# Mutations of a minibinder against a glyoxalase-family domain

The target was a glyoxalase/bleomycin resistance protein/dioxygenase domain from Rhodobacterales, and the binder was a 94-residue miniprotein.

Target sequence: MAEPVTKTVTVPLTPERAFRLFTEEMASWWPLDRHAVSAEDGGAKDVTVPAEIGAQIFETTPSGKKVPWGRVTEHRPGHRFATSWHPGRPEAEATQVEVTFDAVADGTRVTLVHSGWQALGAQQTSLRDQYQNGWDTVFVQLFAAQARRCALEPTH

Starting binder: SNKEDENELEFNIEIEENKEKGLLIVAVFLKKNGKSAALAAILDAKLSFEKKYKEGKKRIKEEIKEVKKIVGLEVDEKDLEKIFKKIKKELKKR

A model of the two together, with the target as the first chain:
């Protein structure tokens, strides 16, 4: 069984603001032209992360097609977000993503854990490695960079 | 040794500032053996260079300890010295 992927960033936002950026504002930092199910078919124009437990996370294409990524399993603003994760795969093959938000001096430590690789069977090692590399780009680099931009610019 | 080549730390330092808010952010990206993290130290932009460097170094060192606990990314003394030297260089550009 492949080991969980764990990534961490420290961002200069409150836990509540970092939570909103990660969930409600995912479209502001997620590279929808490259890291989307529809990337090679016109891309995605948006991604939706609902607050309701059991509701789907999905991308939306320019034509309005909704393509699921997973289902919300935990939604505690400023503390914890969790979801099943199966973009481009059947829900029966879903892995699990968990994100925690811990206050530190001057900001928030955000930790992402991606686990449940046994759902991918014989492909679990190769797909884990792909997701590990993807999270370096999407979470460690792009989410963290957007969080710094938000901290340095006027808020709403 | 040859092991160091296989396990070399990749890092990048960026410094970002908003003078109106009086904020300066020292951002550090770390990657080693498939493990990665991003760190940030938030500093008072009005501090002298010497104080910015001293405080930035302290906060980044503290965050590196937490990164080891959370993701298992090890930063030895040699690499820590490289990180601090780069932070100092980047702060001087201000």

The site comprised a target strand (T6 to T10) followed by P12, the neighboring D106 and R109, and a helical stretch including D136, V140, R148 and L152. All structures were predictions, and changes in binding were calculated from them rather than measured. Each candidate was built on, and compared with, the best design so far, called the reference.

## 1. E66L

Binder E66, in helix 1, lay against target R109. With leucine there, the candidate came out level in the prediction and was not kept. L66 had no lasting contact, while binder A38 gained a backbone hydrogen bond to target R109 and binder A40 met target T10. The glutamate was apparently dispensable, or these gains offset its loss.

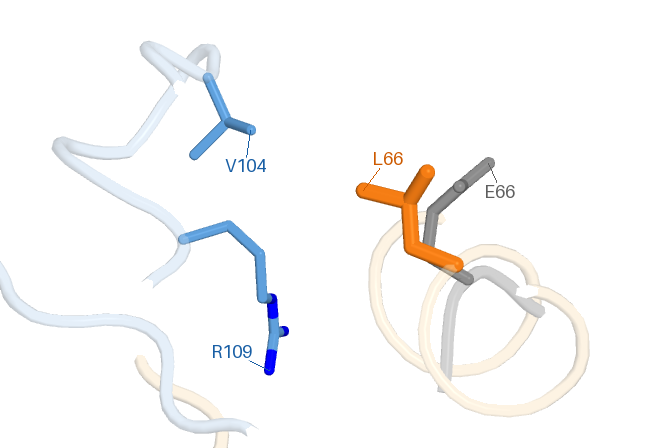
E66L near target V104 and R109, with the old side chain in gray, the new one in orange and target residues in blue. Only one of the repeated predictions is pictured each time, with dashes for its possible hydrogen bonds; a bond that most other predictions lack is treated as absent in the text.

## 2. L39H

Binder L39, in strand 3, only grazed target T10. Histidine was expected to hurt binding and was dropped. H39 contacted target T10 and hydrogen-bonded to D106, and binder A40 gained contacts too. However, binder I25, I42 and E63 lost their packing against target P12, D106 and T10, respectively. The polar ring may have won its bond by displacing more useful packing.

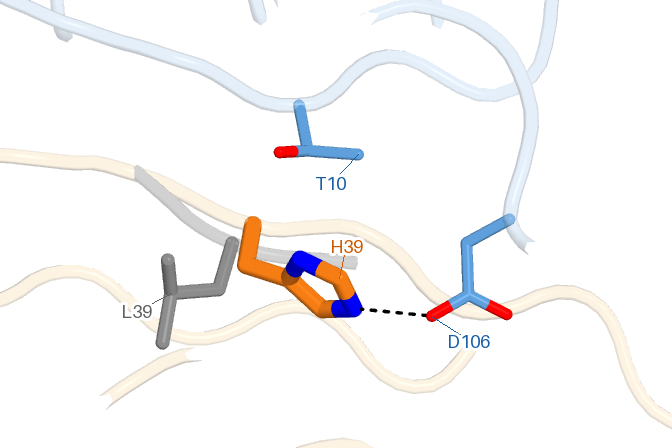
L39H with target T10 and D106.

## 3. L23H

In binder strand 2, L23 brushed target A151 and L152. The histidine candidate was neither superior nor inferior by the score, so leucine stayed. H23 made no persistent contact; binder E16 lost target R148, and binder K21 lost its bond to target A151. The position seemed peripheral, although the contacts did not explain why those losses were tolerated.

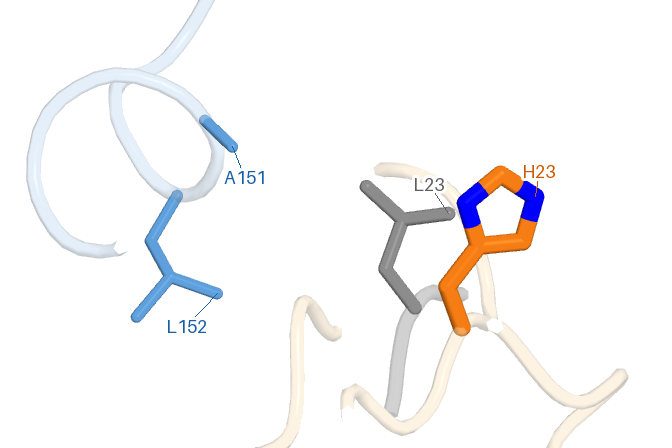
L23H with target A151 and L152.

## 4. F29N

Binder F29, in strand 2, rested against target V140 and Q141. Asparagine left predicted binding about the same and was not adopted. The smaller, polar N29 only just reached target V140, suggesting that the aromatic packing had contributed little net benefit.

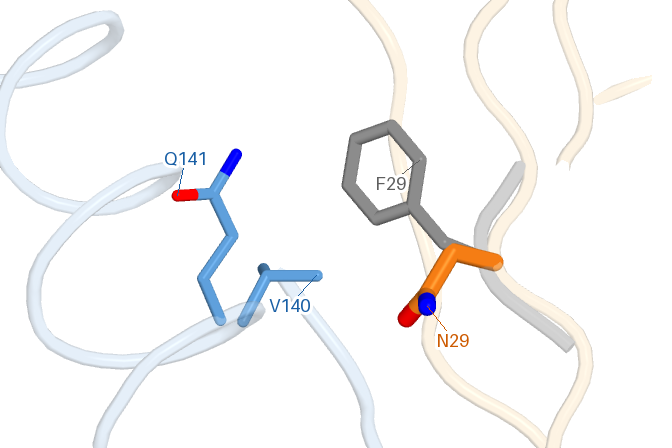
F29N with target V140 and Q141.

## 5. K21F

From a binder loop, K21 hydrogen-bonded to the backbone of target A151 and E153. The phenylalanine candidate came out far behind in the prediction and was discarded. It could not be placed reliably on the target, so its contacts were unknown. A rigid, nonpolar ring may have suited the exposed backbone at this helix end poorly.

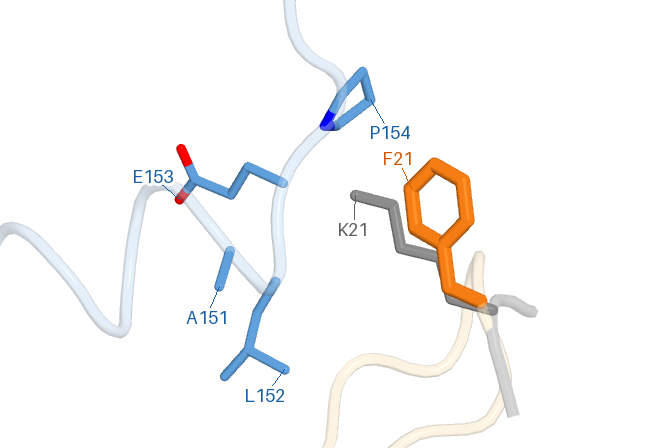
K21F laid onto the reference pose, with target A151, L152, E153 and P154.

## 6. I25W

Binder I25, in strand 2, nestled against target P12 and L152. Tryptophan was expected to give a much weaker binder and was rejected. W25 touched target P12 and R148 but not L152. Binder E16 also lost target L152, while binder E63 and V71 lost packing against target T10 and T6. The indole was probably too bulky, shifting the binder across the site.

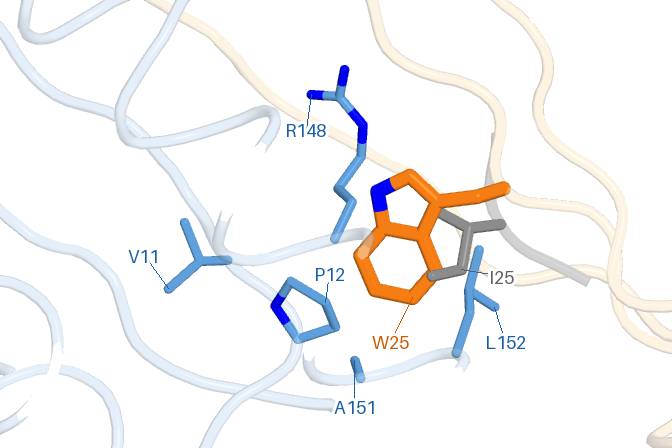
I25W among target V11, P12, R148, A151 and L152.

## 7. R59Y

Binder R59, in helix 1, formed a salt bridge with target D106. Tyrosine was expected neither to help nor to hurt, and arginine was retained. Y59 merely skimmed target T10, against which binder E63 no longer packed. The salt bridge evidently added little, perhaps because water competed for both charges.

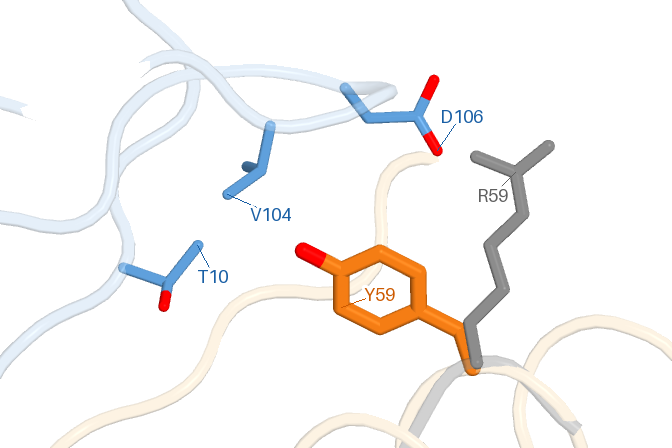
R59Y with target T10, V104 and D106.

## 8. N18R

In binder strand 1, N18 lay against target L152 and hydrogen-bonded to its backbone. The arginine candidate was inferior by the score and was set aside. R18 kept the packing without the bond, and binder I25 lost contact with target P12. The short amide probably matched the distance to the target backbone better than the long arginine.

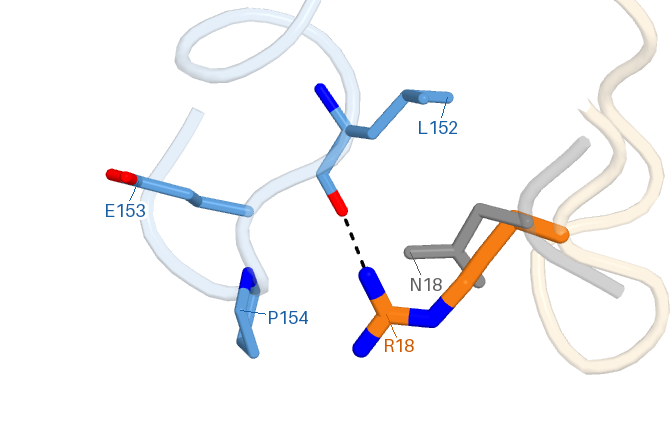
N18R with target L152, E153 and P154.

## 9. A37K

Binder A37, in strand 3, sat against target T8, directly beside the residue that paired with the target strand. Lysine was expected to hurt greatly and was not kept. The prediction gave no dependable binding arrangement. A long, positive side chain may have crowded the strand pairing or been repelled by target R109.

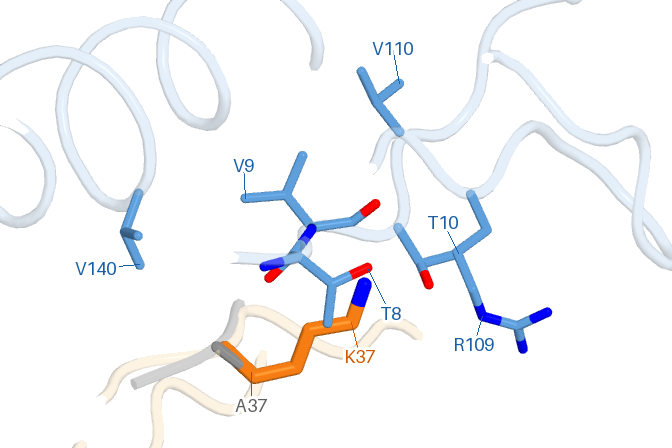
A37K laid onto the reference pose, with target T8, V9, T10 and R109.

## 10. A38S

Binder A38, in strand 3, made backbone-to-backbone hydrogen bonds with target T8 and T10 and touched V9. The serine candidate came out ahead in the prediction and became the reference. S38 made the same contacts, which therefore did not explain the gain. Serine was presumably small enough to preserve the pairing, and it generally suits strands somewhat better than alanine.

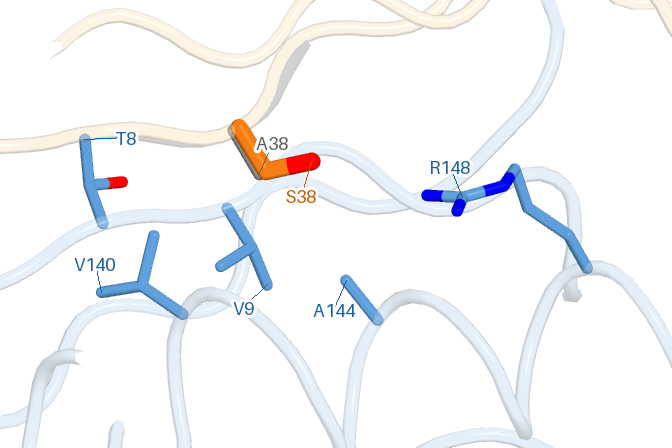
A38S with target T8, V9, V140, A144 and R148.

## 11. E63Q

Binder E63, in helix 1, touched and hydrogen-bonded to target T10 and formed a salt bridge with R109. Glutamine was expected to give a stronger binder and was carried forward alongside A38S. Q63 stayed against target T10 but now hydrogen-bonded to D106. Binder I42 gained a backbone bond to target D106, while binder E14 lost its salt bridge to target R148. Replacing a negative charge near the aspartate with a similarly sized hydrogen-bond donor probably outweighed the lost ion pairs.

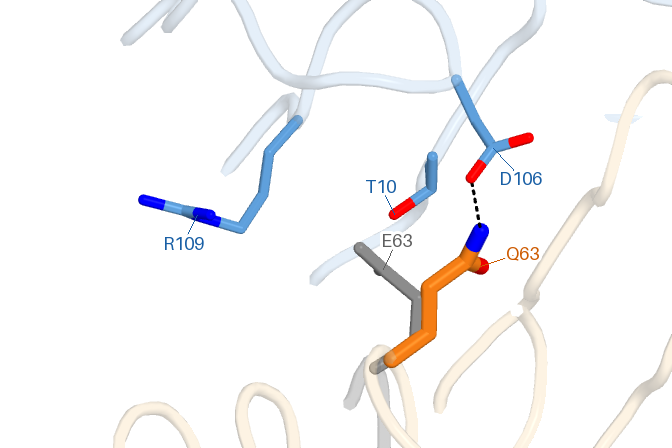
E63Q with target T10, D106 and R109.

## 12. E16L

Binder E16, in strand 1, lay along target R148 and formed a salt bridge with it. Leucine produced a tie in the prediction, leaving the reference unchanged. L16 contacted target R148 and L152, and binder S38 gained a hydrogen bond to target R148. These interactions may have compensated for the missing charge pair.

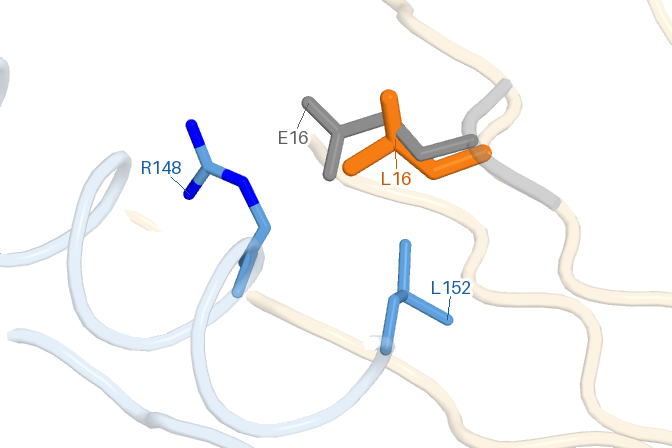
E16L with target R148 and L152.

## 13. Q63R

Binder Q63 touched target T10 and hydrogen-bonded to D106. With arginine, the candidate was expected to be a weaker binder, so glutamine remained. R63 still met target T10 but bonded to the backbone of A105 instead. Binder S38 gained a bond to target R148 yet lost its backbone pairing with T8, and binder K31 and G34 lost their links to target D136 and K7. The longer, positive side chain may have pried the paired strands partly apart.

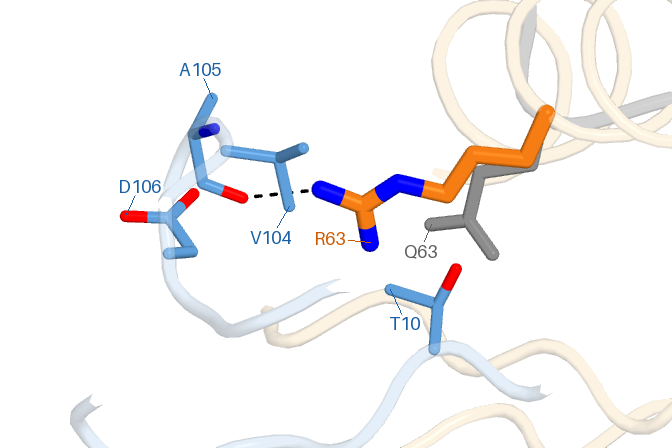
Q63R with target T10, V104, A105 and D106.

## 14. E6R

Binder E6, in a loop, had no sustained contact with the target. Reversing its charge made no real difference by the score, and the mutation was not kept. R6 was likewise out of contact, probably too distant for its charge to matter.

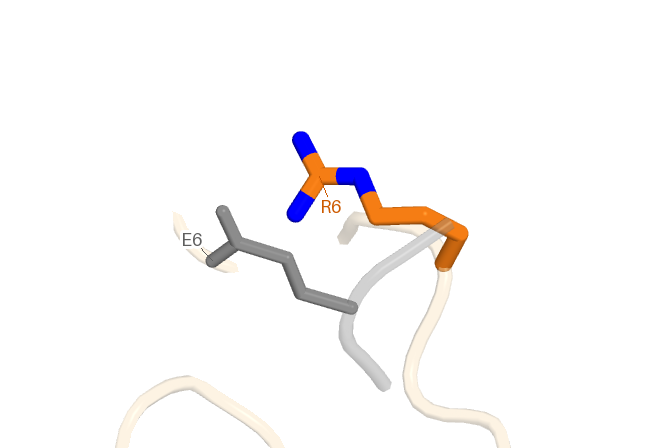
E6R with the reference binder laid onto the new pose and no target residue close enough to draw.

## 15. K21R

Binder K21 still hydrogen-bonded to the backbone of target A151 and E153. The arginine candidate was expected to bind about as well and was not adopted. R21 lost those bonds and leaned against target P154. Taken with K21F, this suggested that a flexible, charged side chain mattered more than the particular bonds.

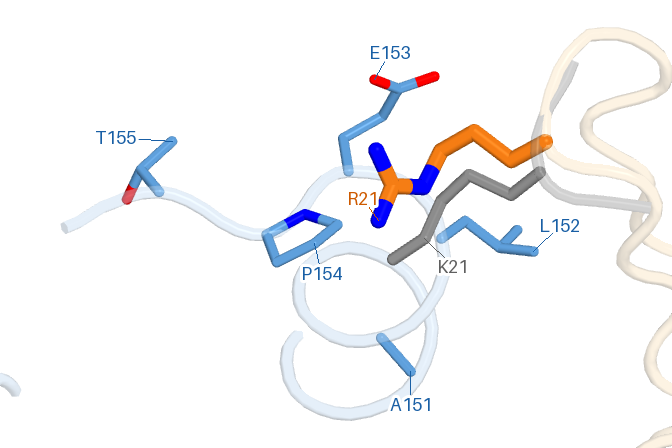
K21R with target A151, L152, E153, P154 and T155.

## 16. V71T

Binder V71, in helix 1, contacted target T6, K7 and T8. The threonine candidate came out even in the prediction, and valine was retained. T71 touched only target T8. Its similar branched shape may have been sufficient at this end of the interface.

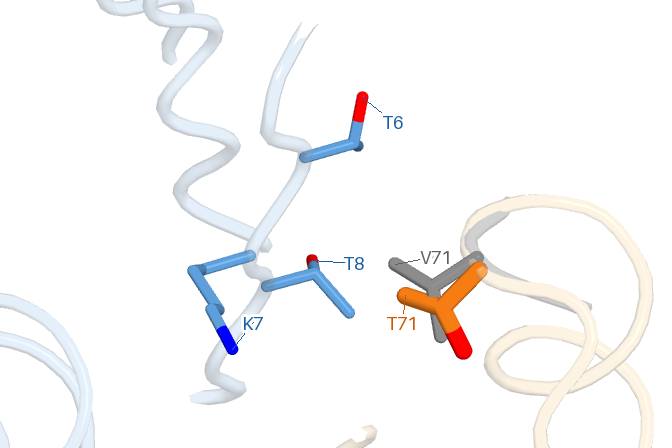
V71T with target T6, K7 and T8.

## 17. K61R

Binder K61, in helix 1, did not consistently reach the target. Arginine was expected to have essentially no effect and was not carried forward. R61 also stayed clear, as suited a conservative exchange outside the interface. Binder E14 regained its salt bridge to target R148 without evident benefit.

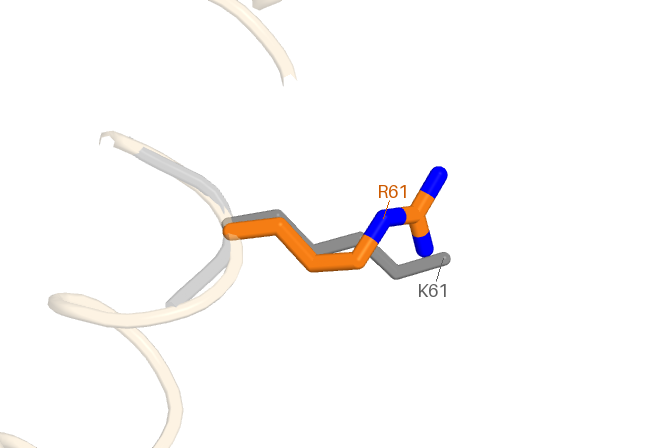
K61R, with no target residue close enough to draw.

## Final design and preferences of the target

The best design was candidate 11, carrying A38S and E63Q. It was far superior to the starting binder by the score, and its interface was predicted with confidence.

Final binder: SNKEDENELEFNIEIEENKEKGLLIVAVFLKKNGKSASLAAILDAKLSFEKKYKEGKKRIKEQIKEVKKIVGLEVDEKDLEKIFKKIKKELKKR

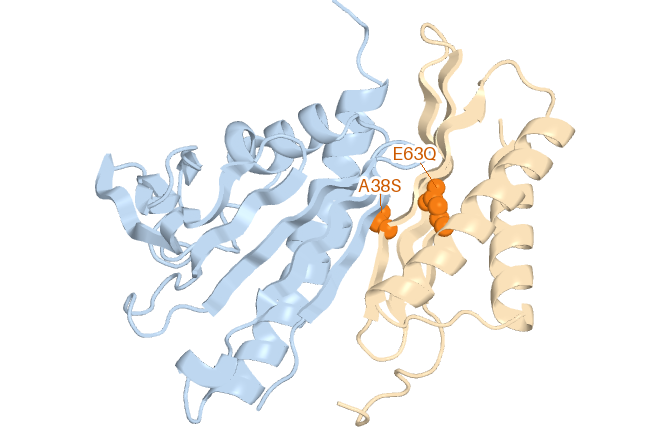
The whole final complex, with the target in pale blue, the binder in pale orange and side chains that differ from the start as orange spheres.

The predictions favored a binder whose strand 3 paired closely with target T8 and T10, with small side chains there: alanine at binder position 37 and serine at 38. At binder position 63, a neutral amide able to bond to target D106 was preferred to either glutamate or arginine. Around target P12 and L152, the favored arrangement was a moderately sized aliphatic residue at binder position 25, a short amide at 18 and a flexible, positive residue at 21.

Salt bridges from binder positions 16 and 59, and the aromatic ring at 29, were individually replaceable. The predictions argued against lysine at binder position 37, aromatic bulk at 21 or 25, arginine at 18 or 63, and histidine at 39. They gave little reason to add a contact if it disturbed the strand pairing or the surrounding packing.